# Fitting a nanobody to NP_4416A

An arginine sits in a loop between helices of our target, the halobacterial DNA-binding protein NP_4416A, with hydrophobic side chains and a pair of glutamates nearby. What should a nanobody offer such a surface?

Target sequence: MSGEPTDEDLEELRKKKMEQLKEQGGEGQSEAAEAQRQQAEAQKKAILRKTLTDGARKRLNTVQMSKPQFGEKVEQQIVALAQSGRIQGKIDEEKMKELLQEMKPDSQSFDIKRR

Starting nanobody: QVQLVESGGGLVQAGGSLRLSCAASRSGVRFIYAGWYRQAPGKQRELVADILVASMTNYADSVKGRFTIARDNAKNTAYLQMNSLKPEDTAVYYCNAIVYGPPIQDLWGQGTQVTVSS

Computed backbone of the complex, before any changes:
Amino acid sequence: MSGEPTDEDLEELRKKKMEQLKEQGGEGQSEAAEAQRQQAEAQKKAILRKTLTDGARKRLNTVQMSKPQFGEKVEQQIVALAQSGRIQGKIDEEKMKELLQEMKPDSQSFDIKRR
Amino acid sequence: QVQLVESGGGLVQAGGSLRLSCAASRSGVRFIYAGWYRQAPGKQRELVADILVASMTNYADSVKGRFTIARDNAKNTAYLQMNSLKPEDTAVYYCNAIVYGPPIQDLWGQGTQVTVSS
């Protein structure tokens, strides 16, 4: 009995096969998904360029490098605020510092030293 | 669930003052945007004032110099100080806020009536 694959073994093989094709970049699915991803990123970058000064963008990038999940949330929220017309003018570096402080999660959940 | 609760409305004589408050119903959330809107009978709702950060406030022309928006994130509350009130300020005032306290939510209050008598 242990010498033959079970339904669970076949499912695991299919899962590994799927991961292998994903790593090889399955041509049809990967091309469509990549094109959509690139378009979404271009739109986000265009909005951010209109909304942030260079100093603000540099500060956000620094946060994204050290705290990627938090940085992504801040970025997405800025895009949403801009698209809804809630941002008047540009966010400069000082306004970005304030915004990052306002959007920090509870200190316990964000303290990486206590993981 | 987080809800916004407005308070501070009421009846006031022209030239008087009111302070509206908009409080989140749960502690542990942070306001990242707050705005006050108003709607008079038969009119469209209009933005009165909003605040993203302390240095990024915006006011309708009709209220500049008379109204001041502020936020106190320690108290999870946004305020609208309304001075030199006029009869044309009579409306239902609504708080809109985007709060962060997982998840991020775009919330509206139920409204508070402000009536300015001449």

Every structure and binding outcome here is a computed prediction, and none has been measured. Residues are numbered sequentially along each chain, without an antibody scheme. Each design makes swaps in the reference, the best binder so far, beginning with the starting nanobody.

## Design 1

Problem: What do Tyr33Trp in CDR1 and Val53Gln and Met56Asp in CDR2 do?

Solution: The design is predicted to bind far more weakly, with no reliable placement. In the reference, Tyr33 meets target Leu81 and Arg86, while Val53 and Met56 cover a patch including target Leu99 and Ile91. Polar replacements may suit that patch poorly.

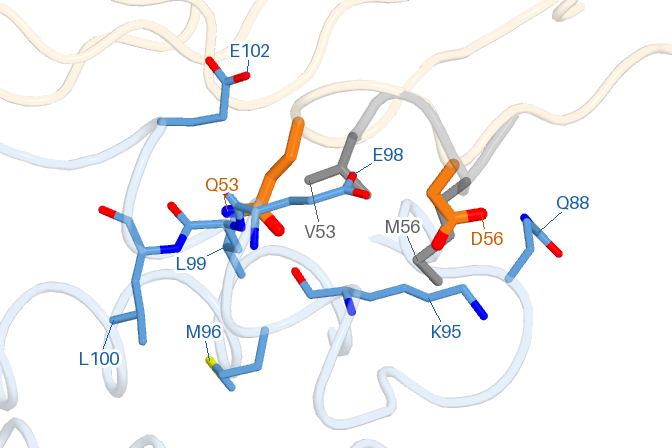
Met56Asp and Val53Gln on the earlier pose near target Lys95, Glu98 and Leu99, with old side chains gray, new ones orange and target residues blue. Dashes in these pictures mark polar contacts in a single prediction; a bond that most other predictions lack is treated as absent in the text.

## Design 2

Problem: How about Ile32Leu in CDR1, with Asp50Leu and Ser55Asp in CDR2?

Solution: These swaps are computed to be strongly unfavorable, leaving the complex uncertain. Binder Ser55 hydrogen-bonds to target Glu98, which an aspartate would probably repel.

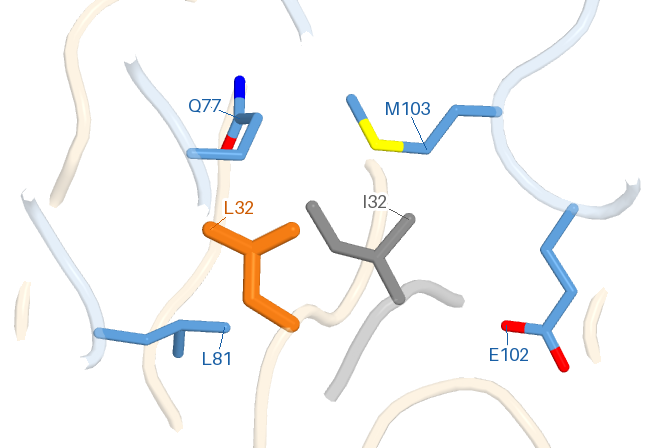
Ile32Leu beside target Gln77 and Met103.

## Design 3

Problem: Suppose we change all three CDRs, with Arg30Pro, Tyr33Ile, Asn58Arg and Asp106Thr?

Solution: Much weaker binding is predicted, without a dependable pose. Threonine cannot keep binder Asp106's salt bridge to target Arg86, and proline likely forfeits Arg30's hydrogen bond to the target's Lys104 backbone.

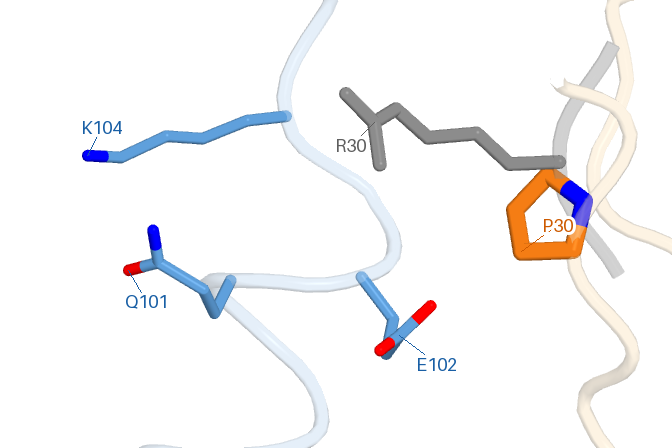
Arg30Pro near target Glu102 and Lys104.

## Design 4

Problem: What follows from Gly28Lys in CDR1 and Ile98Thr in CDR3?

Solution: The pair is computed to be unfavorable. Ile98 rests against target Leu81 and Arg86, whereas threonine only grazes target Gln77 and Leu81, suggesting lost hydrophobic cover. The lysine finds no lasting partner.

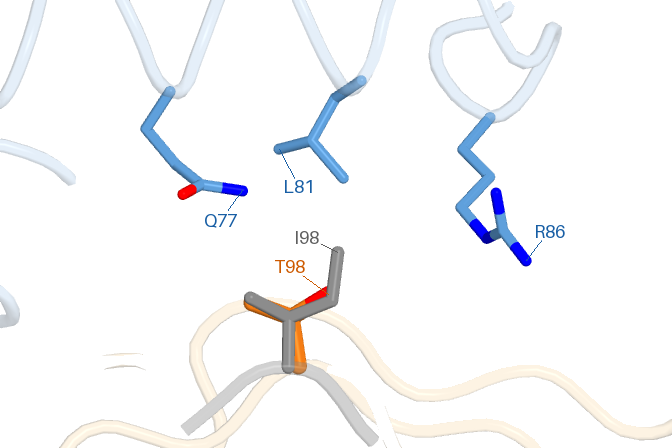
Ile98Thr facing target Gln77, Leu81 and Arg86.

## Design 5

Problem: Where do Ile32Arg, Tyr33Met, Leu52Ile and Ser55Val take us?

Solution: This nanobody is predicted to bind much more weakly and has no settled orientation. Arginine brings charge where Ile32 meets target Met103, and valine lacks Ser55's hydroxyl for target Glu98. Either could contribute.

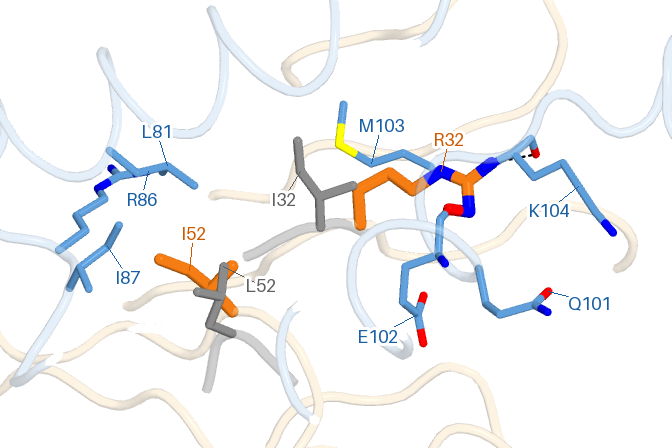
Ile32Arg and Leu52Ile with target Leu81, Ile87 and Met103.

## Design 6

Problem: What if we introduce tyrosines, Phe31Tyr in CDR1 and Asp106Tyr in CDR3?

Solution: Predicted binding weakens. Binder position 31 still just brushes target Glu102, but Tyr106 trades the salt bridge to target Arg86 for a glancing touch on target Ala80. That loss may outweigh a new hydrogen bond from binder Tyr100 to target Lys73.

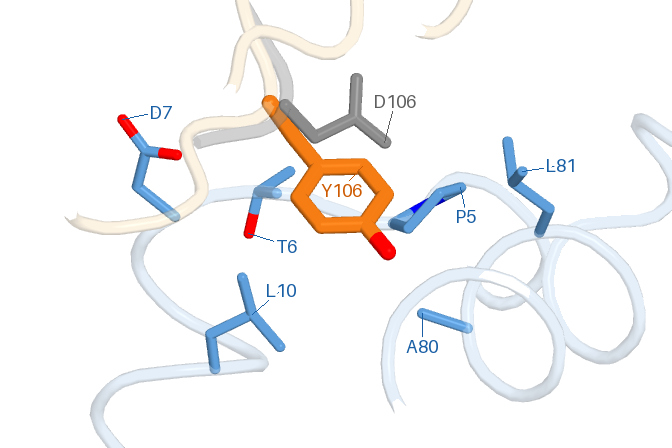
Asp106Tyr near target Ala80 and Leu81, with the old binder laid onto the new pose.

## Design 7

Problem: How do Gly28Asn and Met56Ile fare?

Solution: They are computed to be highly unfavorable, and no clear pose emerges. Flexible Met56 lies against target Ile91 and Lys95, where branched isoleucine may fit poorly. Losing glycine could also strain CDR1.

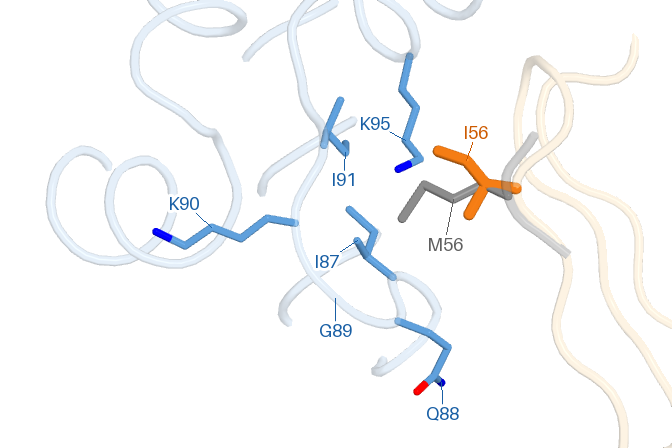
Met56Ile on the earlier pose, beside target Ile91 and Lys95.

## Design 8

Problem: And Arg30Gln with Ile32Tyr, both in CDR1?

Solution: The design is predicted to bind far more weakly, its position unresolved. Tyrosine may be too bulky for Ile32's place against target Gln77 and Met103, while glutamine may miss the target's Lys104 backbone.

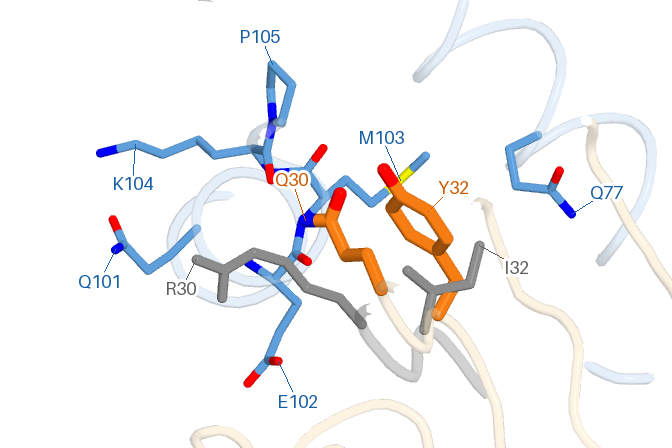
Ile32Tyr and Arg30Gln on the earlier pose, near target Gln77, Met103 and Lys104.

## Design 9

Problem: What comes of Val53Thr in CDR2, plus Tyr100Lys and Ile104Thr in CDR3?

Solution: This design is predicted to bind more tightly and becomes the reference. Thr53, shaped like valine, stays against target Leu99 and hydrogen-bonds to target Glu98, although binder Ala54 loses its backbone bond there. Lys100 exchanges tyrosine's contact with target Met103 for a hydrogen bond to the target's Lys104 backbone. The new bonds may offset Thr104's looser contact with target Gln77.

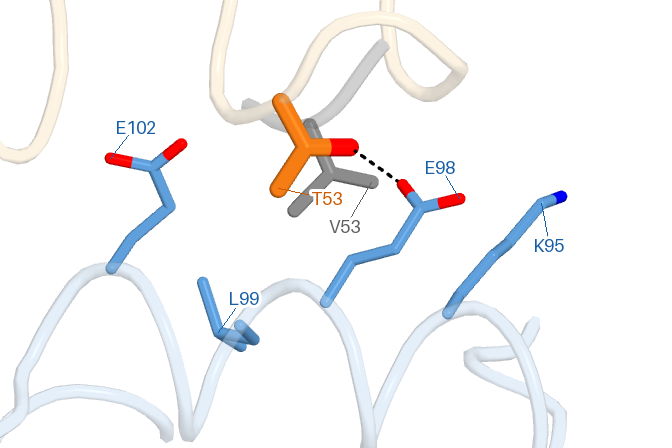
Val53Thr beside target Glu98 and Leu99.

## Design 10

Problem: What happens with Arg30Tyr, Ser55Gly, Lys100Tyr and Asp106Gly?

Solution: The set is computed to be very unfavorable, with no trustworthy complex. It removes salt bridges from binder Arg30 to the target's own Asp106 and from binder Asp106 to target Arg86. The hydrogen-bonding side chains of binder Ser55 and Lys100 go too, probably compounding the cost.

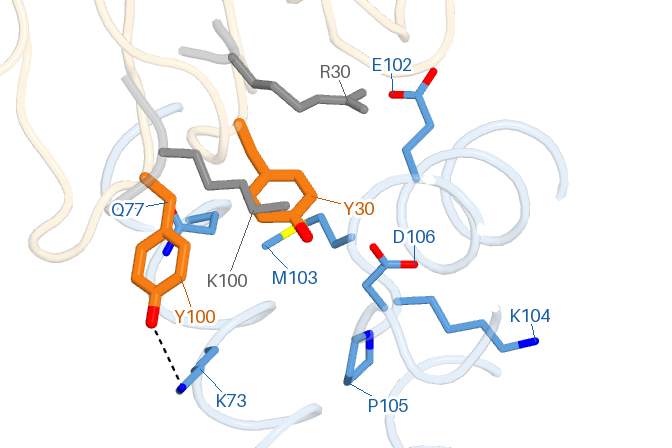
Lys100Tyr and Arg30Tyr near target Met103, Lys104 and Asp106.

## Design 11

Problem: What about Thr53Gly and Ala54Pro in CDR2, with Ile98Val and Gln105Tyr in CDR3?

Solution: Together they are computed to be favorable, and all enter the reference. Gly53 gives up threonine's hydrogen bond, but Pro54 nestles against target Glu98 and Glu102, and binder Ile32 shifts from target Gln77 to Glu102 and Met103. Glycine and proline may shape a turn that suits this helix. Val98 touches the target lightly, and Tyr105 makes no consistent contact.

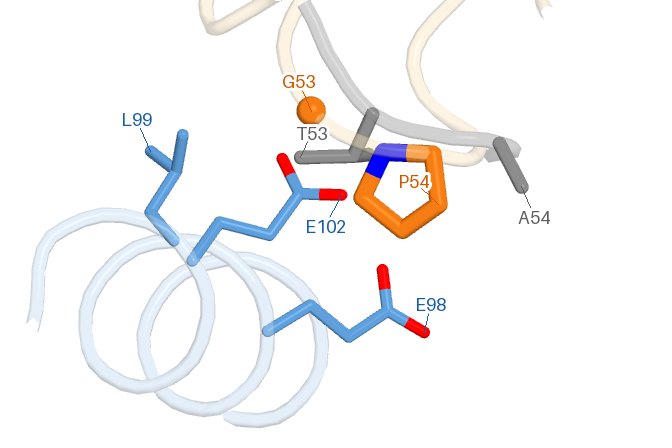
Thr53Gly and Ala54Pro facing target Glu98, Leu99 and Glu102.

## Design 12

Problem: How does the binder take Arg30Phe, Gly53Gln, Pro54Ile and, in CDR3, Asn96Lys?

Solution: It is predicted to bind much more weakly and cannot be placed reliably. Asn96 hydrogen-bonds to target Arg86, so lysine there would likely bring positive charges together. The glycine and proline pairing also disappears.

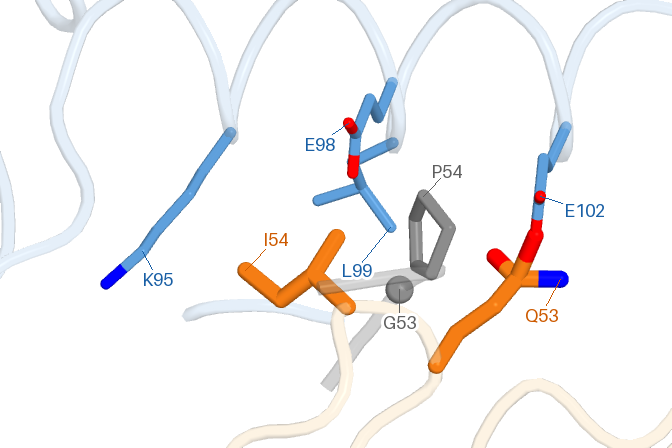
Pro54Ile and Gly53Gln near target Glu98, Leu99 and Glu102.

## Design 13

Problem: What if two charges give way to hydrophobic groups, through Arg30Ile and Asp50Phe?

Solution: Tighter binding is predicted, making this the reference. Where Asp50 scarcely reaches the target loop, Phe50 lies against its Ile87 and Gln88. Ile30 leans on target Glu102, giving up arginine's backbone hydrogen bonds and salt bridge. Binder Tyr33 and Lys100 gain hydrogen bonds to the backbones of target Arg86 and Glu102, respectively. Better filling beside the loop is a plausible cause, though neither swap is tested alone.

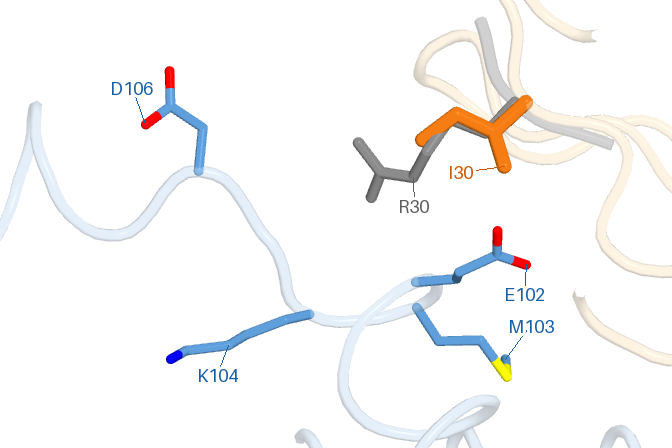
Arg30Ile with target Glu102, Lys104 and Asp106.

## Design 14

Problem: Suppose Tyr33Trp accompanies Gly53Val and Pro54Ala?

Solution: The combination is computed to be strongly unfavorable. Trp33 keeps its hold on target Leu81 and Arg86 but loses Ile87. Val53 gains contact with target Glu98 and Leu99, while Ala54 nearly lets go. Binder Leu52 leaves target Leu99, and binder Lys100 loses its bond to target Glu102. These modest shifts only partly explain so large a drop.

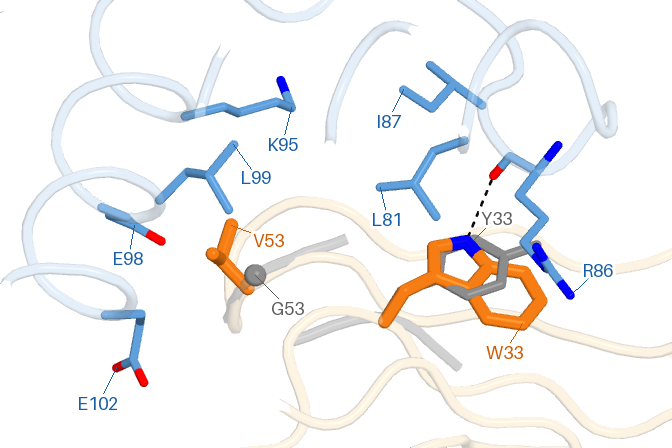
Tyr33Trp and Gly53Val with target Arg86, Ile87, Glu98 and Leu99.

## Design 15

Problem: What do Ile30Asn and Ile32Lys do in CDR1?

Solution: The design is predicted to bind far more weakly, with no convincing pose. Both isoleucines rest on target Glu102, and Ile32 also on target Met103. Despite its charge, this surface seems to favor hydrocarbon contact.

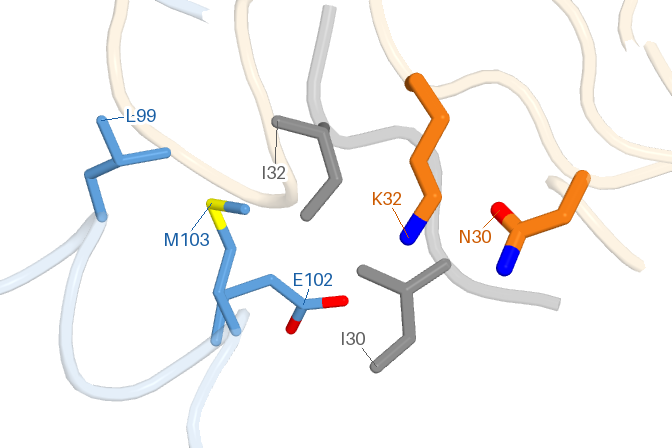
Ile32Lys and Ile30Asn beside target Glu102 and Met103.

## Design 16

Problem: How do Tyr33Phe, Leu52Phe, Gly53Asn and Pro54Met work out?

Solution: They are computed to be very unfavorable, and the arrangement is uncertain. Phe33 lacks the hydroxyl that probably bonds to the target's Arg86 backbone. A ring may also overcrowd Leu52's niche among target Ile87, Ile91 and Leu99.

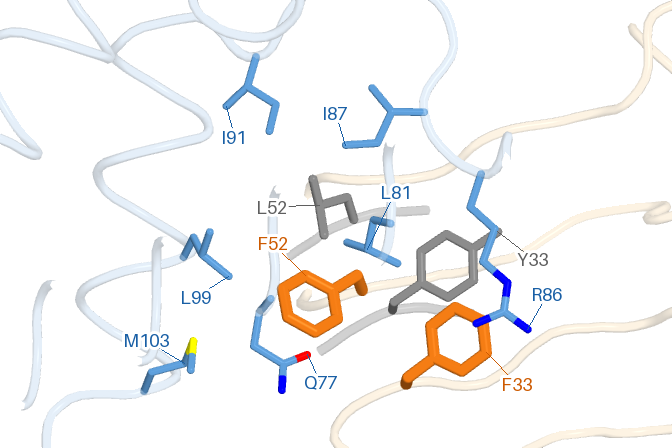
Leu52Phe and Tyr33Phe among target Arg86, Ile87, Ile91 and Leu99.

## Design 17

Problem: What should we expect from Phe50Glu, Pro54Asp and Val98Ile?

Solution: Predicted binding falls steeply, leaving no well-defined complex. Glutamate removes the ring that meets target Ile87 and Gln88, and aspartate would face target Glu98 and Glu102, inviting repulsion.

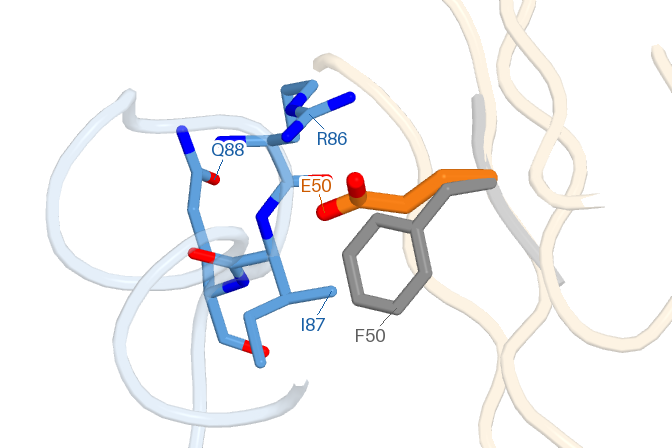
Phe50Glu on the earlier pose, near target Arg86, Ile87 and Gln88.

## Design 18

Problem: What is the effect of Ile30Val, Ile32Thr and Asp106Tyr?

Solution: This nanobody is predicted to bind much more weakly. Val30 still meets target Glu102, but Thr32 leaves target Glu102 and Met103 to hydrogen-bond with Gln77. Tyr106 only skims that glutamine and loses the salt bridge to target Arg86. Both losses may matter.

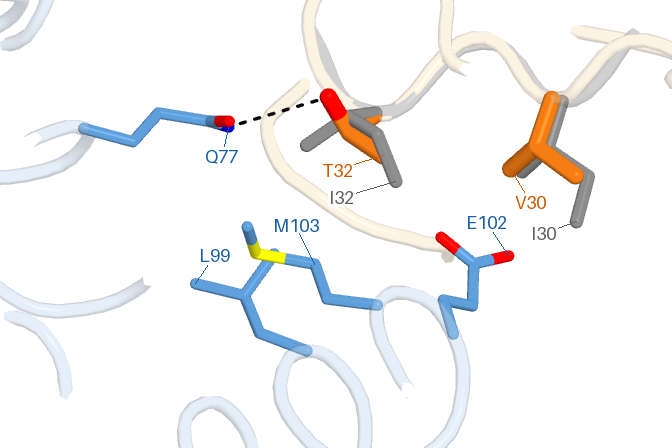
Ile32Thr and Ile30Val near target Gln77, Glu102 and Met103.

## What the target wants

Design 13 is the best overall, with a confidently modelled interface, and is predicted to bind far more tightly than the start.

Final sequence: QVQLVESGGGLVQAGGSLRLSCAASRSGVIFIYAGWYRQAPGKQRELVAFILGPSMTNYADSVKGRFTIARDNAKNTAYLQMNSLKPEDTAVYYCNAVVKGPPTYDLWGQGTQVTVSS

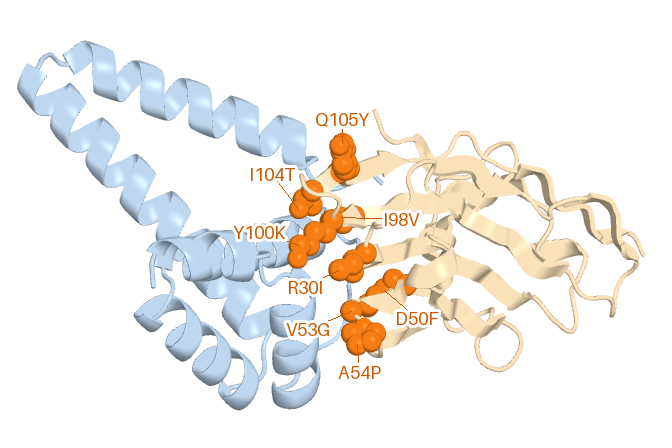
The final complex, with the target pale blue, the binder pale orange and side chains that differ from the start as orange spheres.

Around target Arg86, the predictions favor binder Tyr33 and Asn96 for hydrogen bonds and Asp106 for a salt bridge. They favor hydrophobic Phe50, Leu52 and Met56 over the target's Ile87, Ile91 and Leu99 patch, and aliphatic Ile30 and Ile32 against the target's Glu102 and Met103 surface. Along that acidic helix, the preferred binder has compact Gly53 and Pro54, a Ser55 hydroxyl for target Glu98, framework Arg71 for target Glu102, and Lys100 reaching the target backbone.

Because the swaps come in groups, these individual preferences are inferences. Still, the predictions argue against acids at binder positions 54 to 56, bulky or polar replacements for Ile32, and disturbing the partners of target Arg86.